Designing a minibinder against a Brachyspira leucine-rich repeat protein

Target, a leucine-rich repeat protein from Brachyspira: MSIAECLRKQPDKHVFLYAENVIFEGNGKKWPNESFMNVKNLTGVYFPADMEAIGDNAFDNCTSLEAIVLGTNFKTMYPSMLAGVKNLKHVVYYGTRLDFTGANNGDAWKGIDQKQMTLYLGNFDGYKEIISGGKKYTTTNWARYTWKKVYYKGQFSIEDIIEVLE

Starting binder: MSNKKPVVAPFQMDKKTGELEVRVFFQDKNGNLYEDPSVKPFDYDIKNSRPYKLARKFLSRVFKRR

A model of the two together, with the target as the first chain:
Amino acid sequence: MSIAECLRKQPDKHVFLYAENVIFEGNGKKWPNESFMNVKNLTGVYFPADMEAIGDNAFDNCTSLEAIVLGTNFKTMYPSMLAGVKNLKHVVYYGTRLDFTGANNGDAWKGIDQKQMTLYLGNFDGYKEIISGGKKYTTTNWARYTWKKVYYKGQFSIEDIIEVLE
Amino acid sequence: MSNKKPVVAPFQMDKKTGELEVRVFFQDKNGNLYEDPSVKPFDYDIKNSRPYKLARKFLSRVFKRR
């Protein structure tokens, strides 16, 4: 019985999934496609630190999923990685890539309303690191999108992001 | 006989009572995930860990909303 099946069978629980230490076999730096479909009680996921991508439809119909934590190696934004995740509010990113949103054909953010979402950048020092290509990144602008809010290194605790849930 | 560490932990808060439980999964050398009934979820001082503190805070806010 998969973990996803176990969680689906406990609908009376709110679930936060901590998976920071898991290693997928083979070239397993990709969270498996469709692996957590219909896990409607899943509210947050702390992804493996070395995870590089989330597979297609991995969280499709996860209607309660509000928060994800992406590790330092996360780098590929497949278009369907967040398919069906319509209530996402918080994204924590511990990486250092300025272009982690991907190219035109890999931009998962295009289908998500970033203006309702808060971005937490754990490894970017304010203005010095975000002036790129003549653009000034701000408390609402990051990676060609306008977010509800952008926090930088030293401006949040991972434990405190919960305090802004409304 | 090396110490084994949990690799996946679903933190589960009861929607009616707000009671928080944690399940702990380990990974064998072949990558298979399994529970070990002989190991209590908190044998590893998990309650003082950052993941537990995060999960408790996050889930408590979700619980209070509904």
């Amino acid at each position: 019985m998969s973990i996803a099946e176990c969680l689906r069978k406990q609908p009376d629980k709110h679930v936060f999934l901590y998976a920071e230490n898991v290693i997928f076999e083979g070239n397993g730096k990709k969270w498996p496609n469709e692996s957590f479909m219909n896990v409607k009680n899943l509210t947050g996921v702390y992804f493996p630190a070395d995870m590089e991508a989330i597979g297609d439809n991995a969280f499709d119909n996860c209607t309660s999923l509000e928060a994800i934590v992406l590790g330092t190696n996360f780098k590929t934004m497949y278009p369907s990685m967040l398919a069906g995740v319509k209530n996402l509010k918080h994204v924590v990113y511990y990486g250092t890539r300025l272009d982690f949103t991907g190219a035109n054909n890999g931009d998962a953010w295009k289908g998500i309303d970033q203006k309702q979402m808060t971005l937490y950048l754990g490894n970017f020092d304010g203005y010095k690191e975000i002036i790129s290509g003549g653009k000034k990144y701000t408390t609402t602008n990051w990676a060609r999108y306008t977010w509800k809010k952008v926090y930088y290194k030293g401006q949040f605790s991972i434990e405190d992001i919960i305090e802004v849930l409304e | 006989m090396s110490n084994k560490k949990p690799v996946v932990a679903p933190f589960q808060m009861d929607k009616k009572t707000g009671e928080l439980e944690v399940r702990v999964f380990f990974q064998d050398k072949n990558g298979n995930l399994y529970e070990d009934p002989s190991v209590k979820p908190f044998d590893y001082d998990i309650k003082n860990s950052r993941p537990y503190k995060l999960a408790r805070k996050f889930l408590s806010r979700v619980f209070k909303r509904r």

Every structure and every verdict on binding here comes from computation, and none has been measured.

Step 1. Due to F11->Y + M13->L in the binder, the predicted interaction is severely undermined. In the starting design, these first-strand residues form backbone hydrogen bonds with target F16 and H14, and F11 lies against target F16 and Y18. The variant cannot be placed reliably on the target, so neither swap can be singled out. The starting design remains the parent sequence, the best so far.

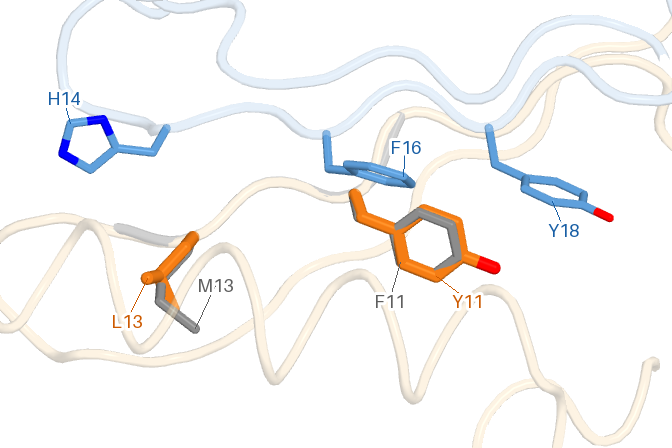
F11->Y + M13->L near target H14, F16 and Y18, with old side chains gray, new ones orange and target residues blue. In every panel, a dashed line is a polar contact in that particular model; the discussion ignores those that don't recur across predictions.

Step 2. Scoring L33->F + R66->Q suggests better binding to the target. On the binder's third strand, L33 reaches only target I3, whereas F33 also meets V22 and F24. At the binder's tail, Q66 hydrogen-bonds to target H14, which arginine only grazed. Fuller hydrophobic coverage, the polar bond or both may be responsible. This becomes the parent sequence.

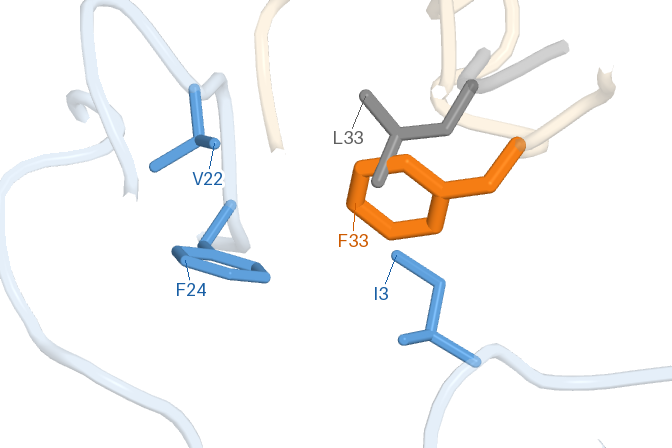
L33->F beside target I3, V22 and F24.

Step 3. Predicted affinity following A9->I + P10->V turns out higher. I9 keeps the backbone hydrogen bond to target Y18 and adds side-chain contact with it. V10 retains proline's contact with target L7 but gives up L17, and binder F33 loses target F24. Both new residues are beta-branched and favor strand geometry, which plausibly steadies the pairing with the target. Both swaps are carried forward.

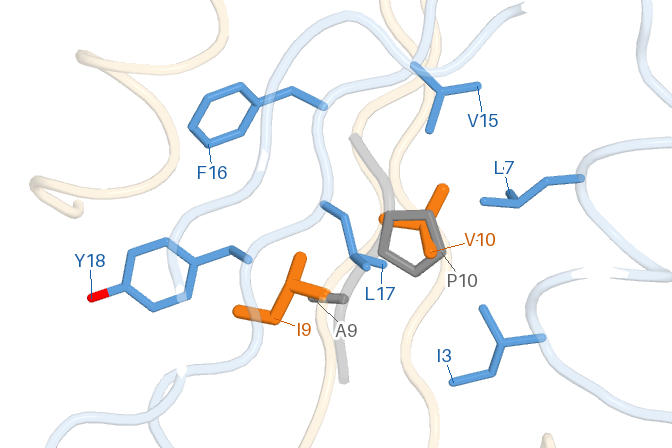
A9->I + P10->V with target L7, F16, L17 and Y18.

Step 4. With R50->G + V62->I, the modelled complex seems about as tightly bound. In the binder's helix, glycine gives up the salt bridge to target E159, while I62 touches target H14 and T43 as valine did. That salt bridge appears dispensable. The parent sequence stands.

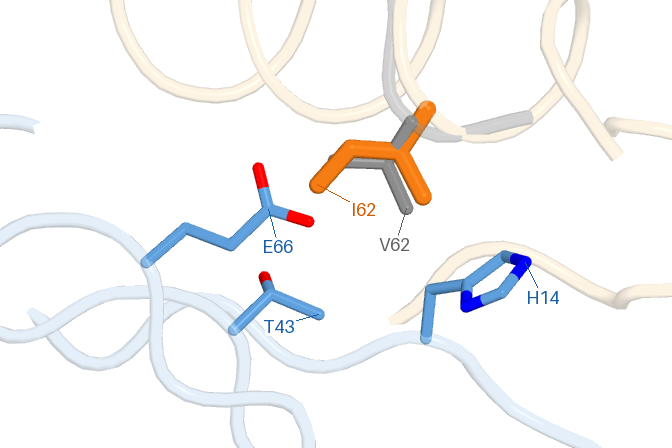
V62->I near target H14, T43 and E66.

Step 5. Were the binder to take on Q12->E + Q66->E, the expected result would be essentially no change in binding. E12 rests against target K13 like the glutamine before it, without forming a salt bridge. E66 still touches target H14 but loses the hydrogen bond, which therefore seems not to be essential. Neither swap is kept.

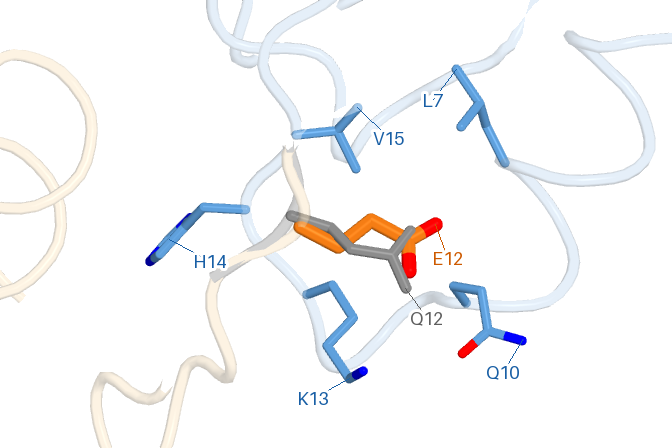
Q12->E near target Q10, K13 and H14.

Step 6. Due to D14->E + R50->Q + R61->H, the predicted interaction is largely undisturbed. E14 meets target K13 but lies near the like-charged target D12. Q50 trades the salt bridge for simple contact with target I158 and E159, and H61 stays against target I162 without arginine's hydrogen bond to its backbone. Binder K57 gains a salt bridge to target E163, so gains and losses may cancel. The parent sequence is retained.

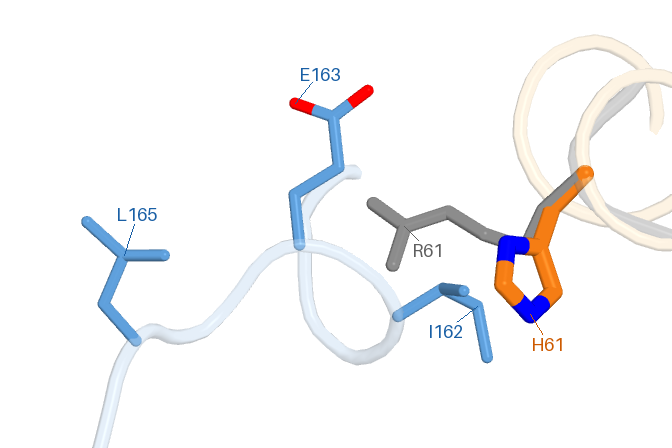
R61->H beside target I162, E163 and L165.

Step 7. Scoring M13->E + K15->Y suggests far poorer binding to the target. E13 preserves the backbone bond to target H14. In the adjoining loop, Y15 keeps its backbone bond to target D12 but loses lysine's hydrogen bond to the backbone of target P11 and its contacts with K13 and H14. Either that loss or the new charge at position 13 could be costly. The variant is discarded.

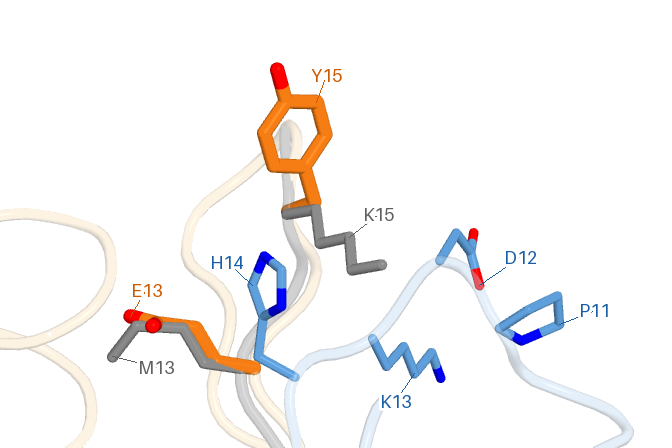
M13->E + K15->Y along target P11, D12, K13 and H14.

Step 8. Computed affinity following F33->L + R50->K + V62->F turns out about the same. L33 leaves target V22 and scarcely reaches I3, and K50 only brushes target E159. Meanwhile, F62 adds target E66 to its contacts with H14 and T43. Either the ring at position 33 matters little or the one at 62 compensates. The parent sequence stays.

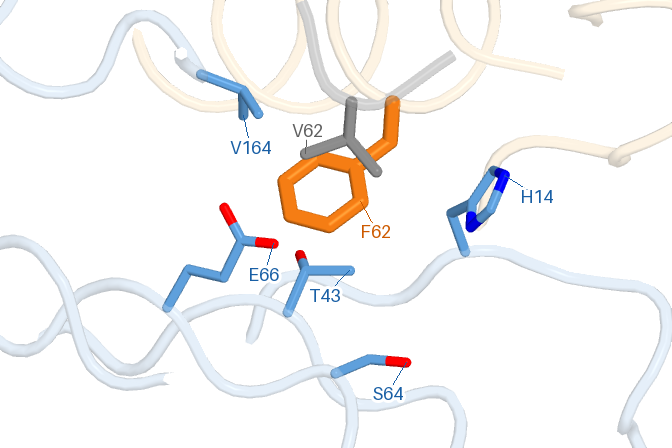
V62->F among target H14, T43 and E66.

Step 9. With K57->P + R65->S, the modelled complex seems roughly as tightly bound. The binder's helix loses its salt bridges to target D160 and E66, and it takes on a proline, which usually disturbs helices. The contacts do not explain this tolerance, though exposed ion pairs often contribute little because water competes for them. The swaps are not adopted.

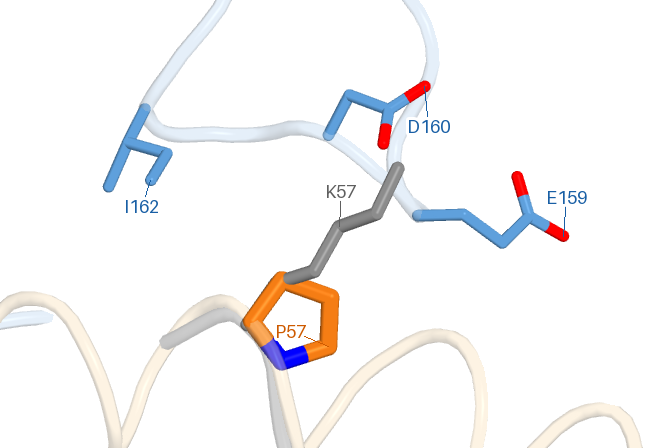
K57->P near target E159, D160 and I162.

Step 10. Were the binder to take on F25->Y + R61->W, little change in binding would be expected. On the second strand, Y25 covers target I3 as phenylalanine did. W61 exchanges the contact and hydrogen bond with target I162 for contact with E163 and E166. Both sites appear to have room for these rings, but the parent sequence stands.

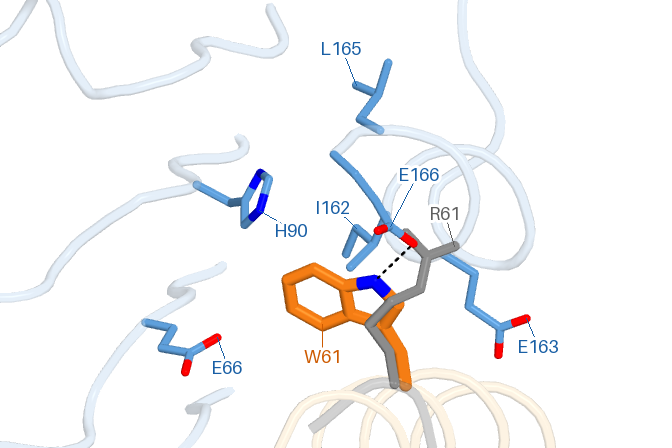
R61->W near target I162, E163 and E166.

Step 11. Due to I9->L + V62->T, the predicted interaction is little altered. L9 holds the backbone bond to target Y18 but loses the side-chain contact, and T62 keeps target H14 while leaving T43. Binder L54 picks up target Y18 and I161, perhaps making up the difference. Isoleucine thus seems optional at position 9. Neither swap is carried forward.

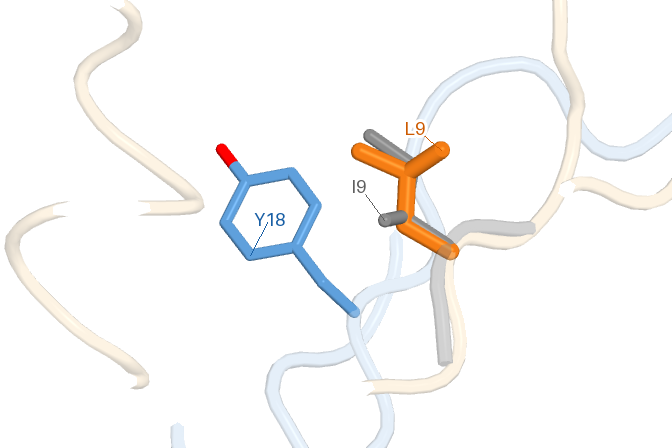
I9->L beside target Y18.

Step 12. Scoring M13->E + Q27->R + F33->L suggests much poorer binding to the target. E13 again keeps its backbone bond to target H14. R27 loses glutamine's hydrogen bond to the backbone of target I23, and L33 withdraws from target V22. F33->L was tolerated in step 8, whereas every variant replacing M13 has fared very badly. This casts suspicion on position 13, although it never changes alone and its contacts offer no explanation. The parent sequence is kept.

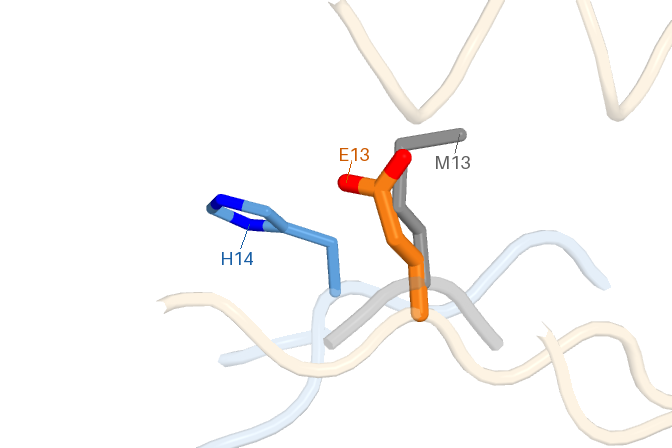
M13->E beside target H14.

Step 13. Predicted affinity following A55->L + R61->A turns out lower. L55 reaches target Y18 as well as F16, but binder F11 and L54 both lose target F16, and L54 also loses target Y46. A61 leaves target I162 for E166. Since position 61 tolerated histidine and tryptophan, crowding by L55 is a reasonable inference, though alanine may simply be too small at 61. The variant is set aside.

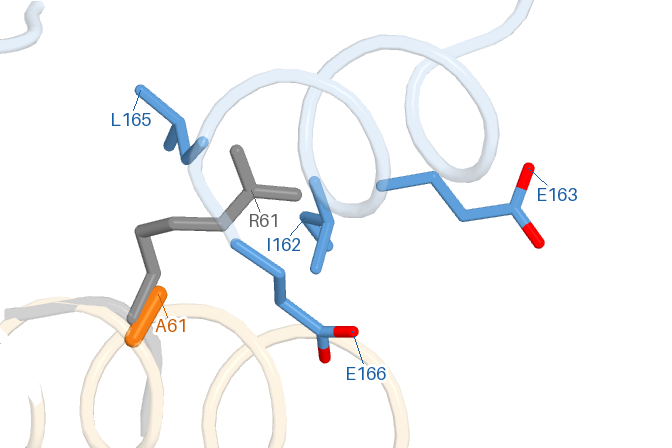
R61->A near target I162, E163 and E166.

Step 14. With R50->Y + F58->Y, the modelled complex seems no more or less tightly bound. Y50 gives up the salt bridge and leans against target I158. Y58 stays among target F16, T43, A67 and I162 and adds a hydrogen bond to the T43 backbone. That bond may only repay the cost of taking a hydroxyl out of water. The parent sequence stays.

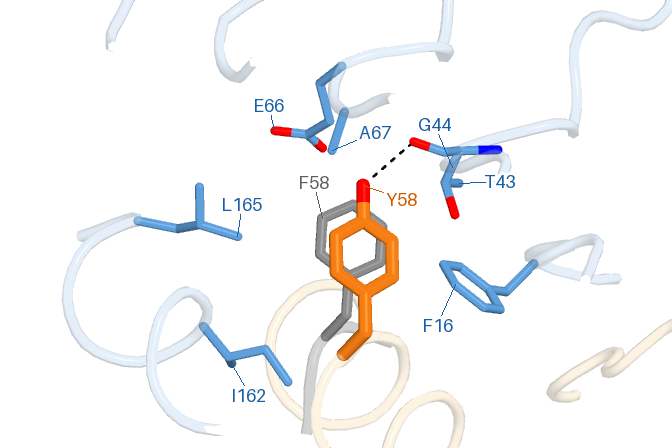
F58->Y among target F16, T43, G44, A67 and I162.

Step 15. Were the binder to take on S2->P + F42->E + L54->I, the result would be a predicted improvement in binding. Loop positions 2 and 42 make no lasting contact with the target before or after. I54 meets the same target residues as leucine: F16, Y46, I158 and E159. The contacts leave the gain unexplained, though a subtler fit or an effect on the binder's fold is possible. All three swaps enter the parent sequence.

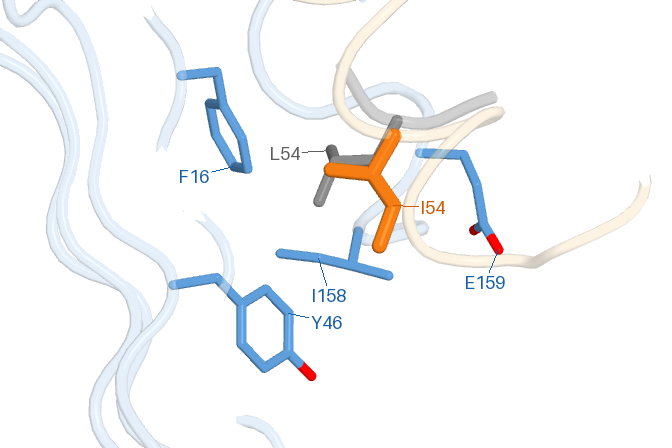
L54->I against target F16, Y46, I158 and E159.

Step 16. Due to E35->M + R50->H, the predicted interaction is effectively undisturbed. Loop residue 35 loses a faint contact with target C6. H50 hydrogen-bonds to target E159, where the parent's arginine only skims the surface. Once again, position 50 seems to have little influence, and the swaps are dropped.

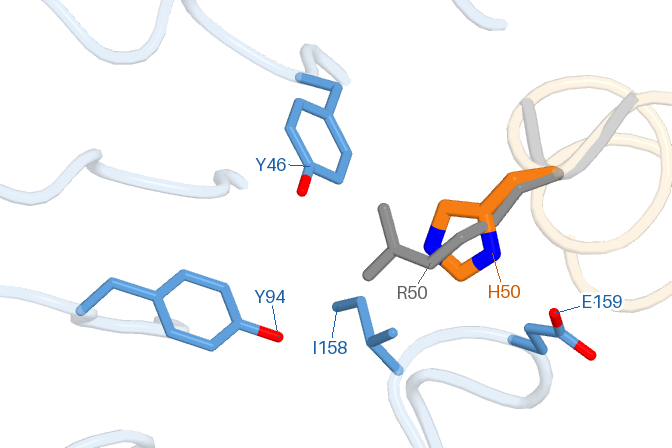
R50->H near target Y46, Y94, I158 and E159.

Step 17. Scoring P51->Y + L59->F suggests far poorer binding to the target. Both helix positions keep their partners: target Y18 for 51, and target H14, V15 and F16 for 59. Elsewhere, binder V10 loses target L7, and binder D14 loses its salt bridge to target K13. The larger rings may disturb the neighboring strand pairing, but the contacts do not establish a cause. The parent sequence stands.

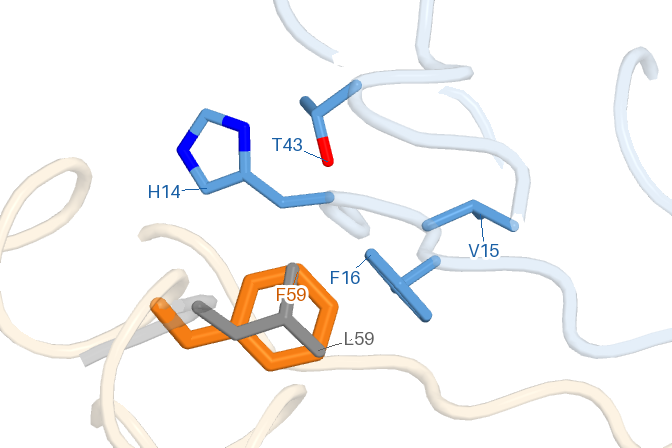
L59->F against target H14, V15 and F16.

The best design overall is that of step 15, predicted to bind far better than the start. It carries S2->P + A9->I + P10->V + L33->F + F42->E + L54->I + R66->Q.

Final binder: MPNKKPVVIVFQMDKKTGELEVRVFFQDKNGNFYEDPSVKPEDYDIKNSRPYKIARKFLSRVFKRQ

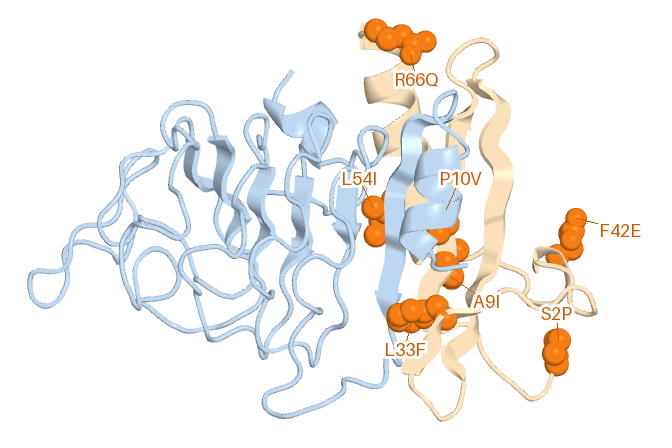
The final complex, with the target pale blue, the binder pale orange and side chains that differ from the start as orange spheres.

The predictions favor a binder strand that pairs with the target's backbone from D12 to E20, through binder V7, I9, F11, M13 and K15. Hydrophobic side chains at binder positions 8 and 10 and rings at 25 and 33 cover the patch around target I3, L7 and V22, while binder Q27 hydrogen-bonds to the backbone of target I23. The binder's helix surrounds target F16 with I54, a small A55, an aromatic residue at 58 and L59.

The predictions also favor leaving binder F11, M13, K15 and Q27 alone and avoiding extra bulk at 51, 55 and 59, although each warning rests on combined swaps. Binder positions 50 and 62 accept varied side chains, and the helix's salt bridges appear expendable. Preserving the strand pairing and the close hydrophobic fit is expected to matter more than adding charged contacts.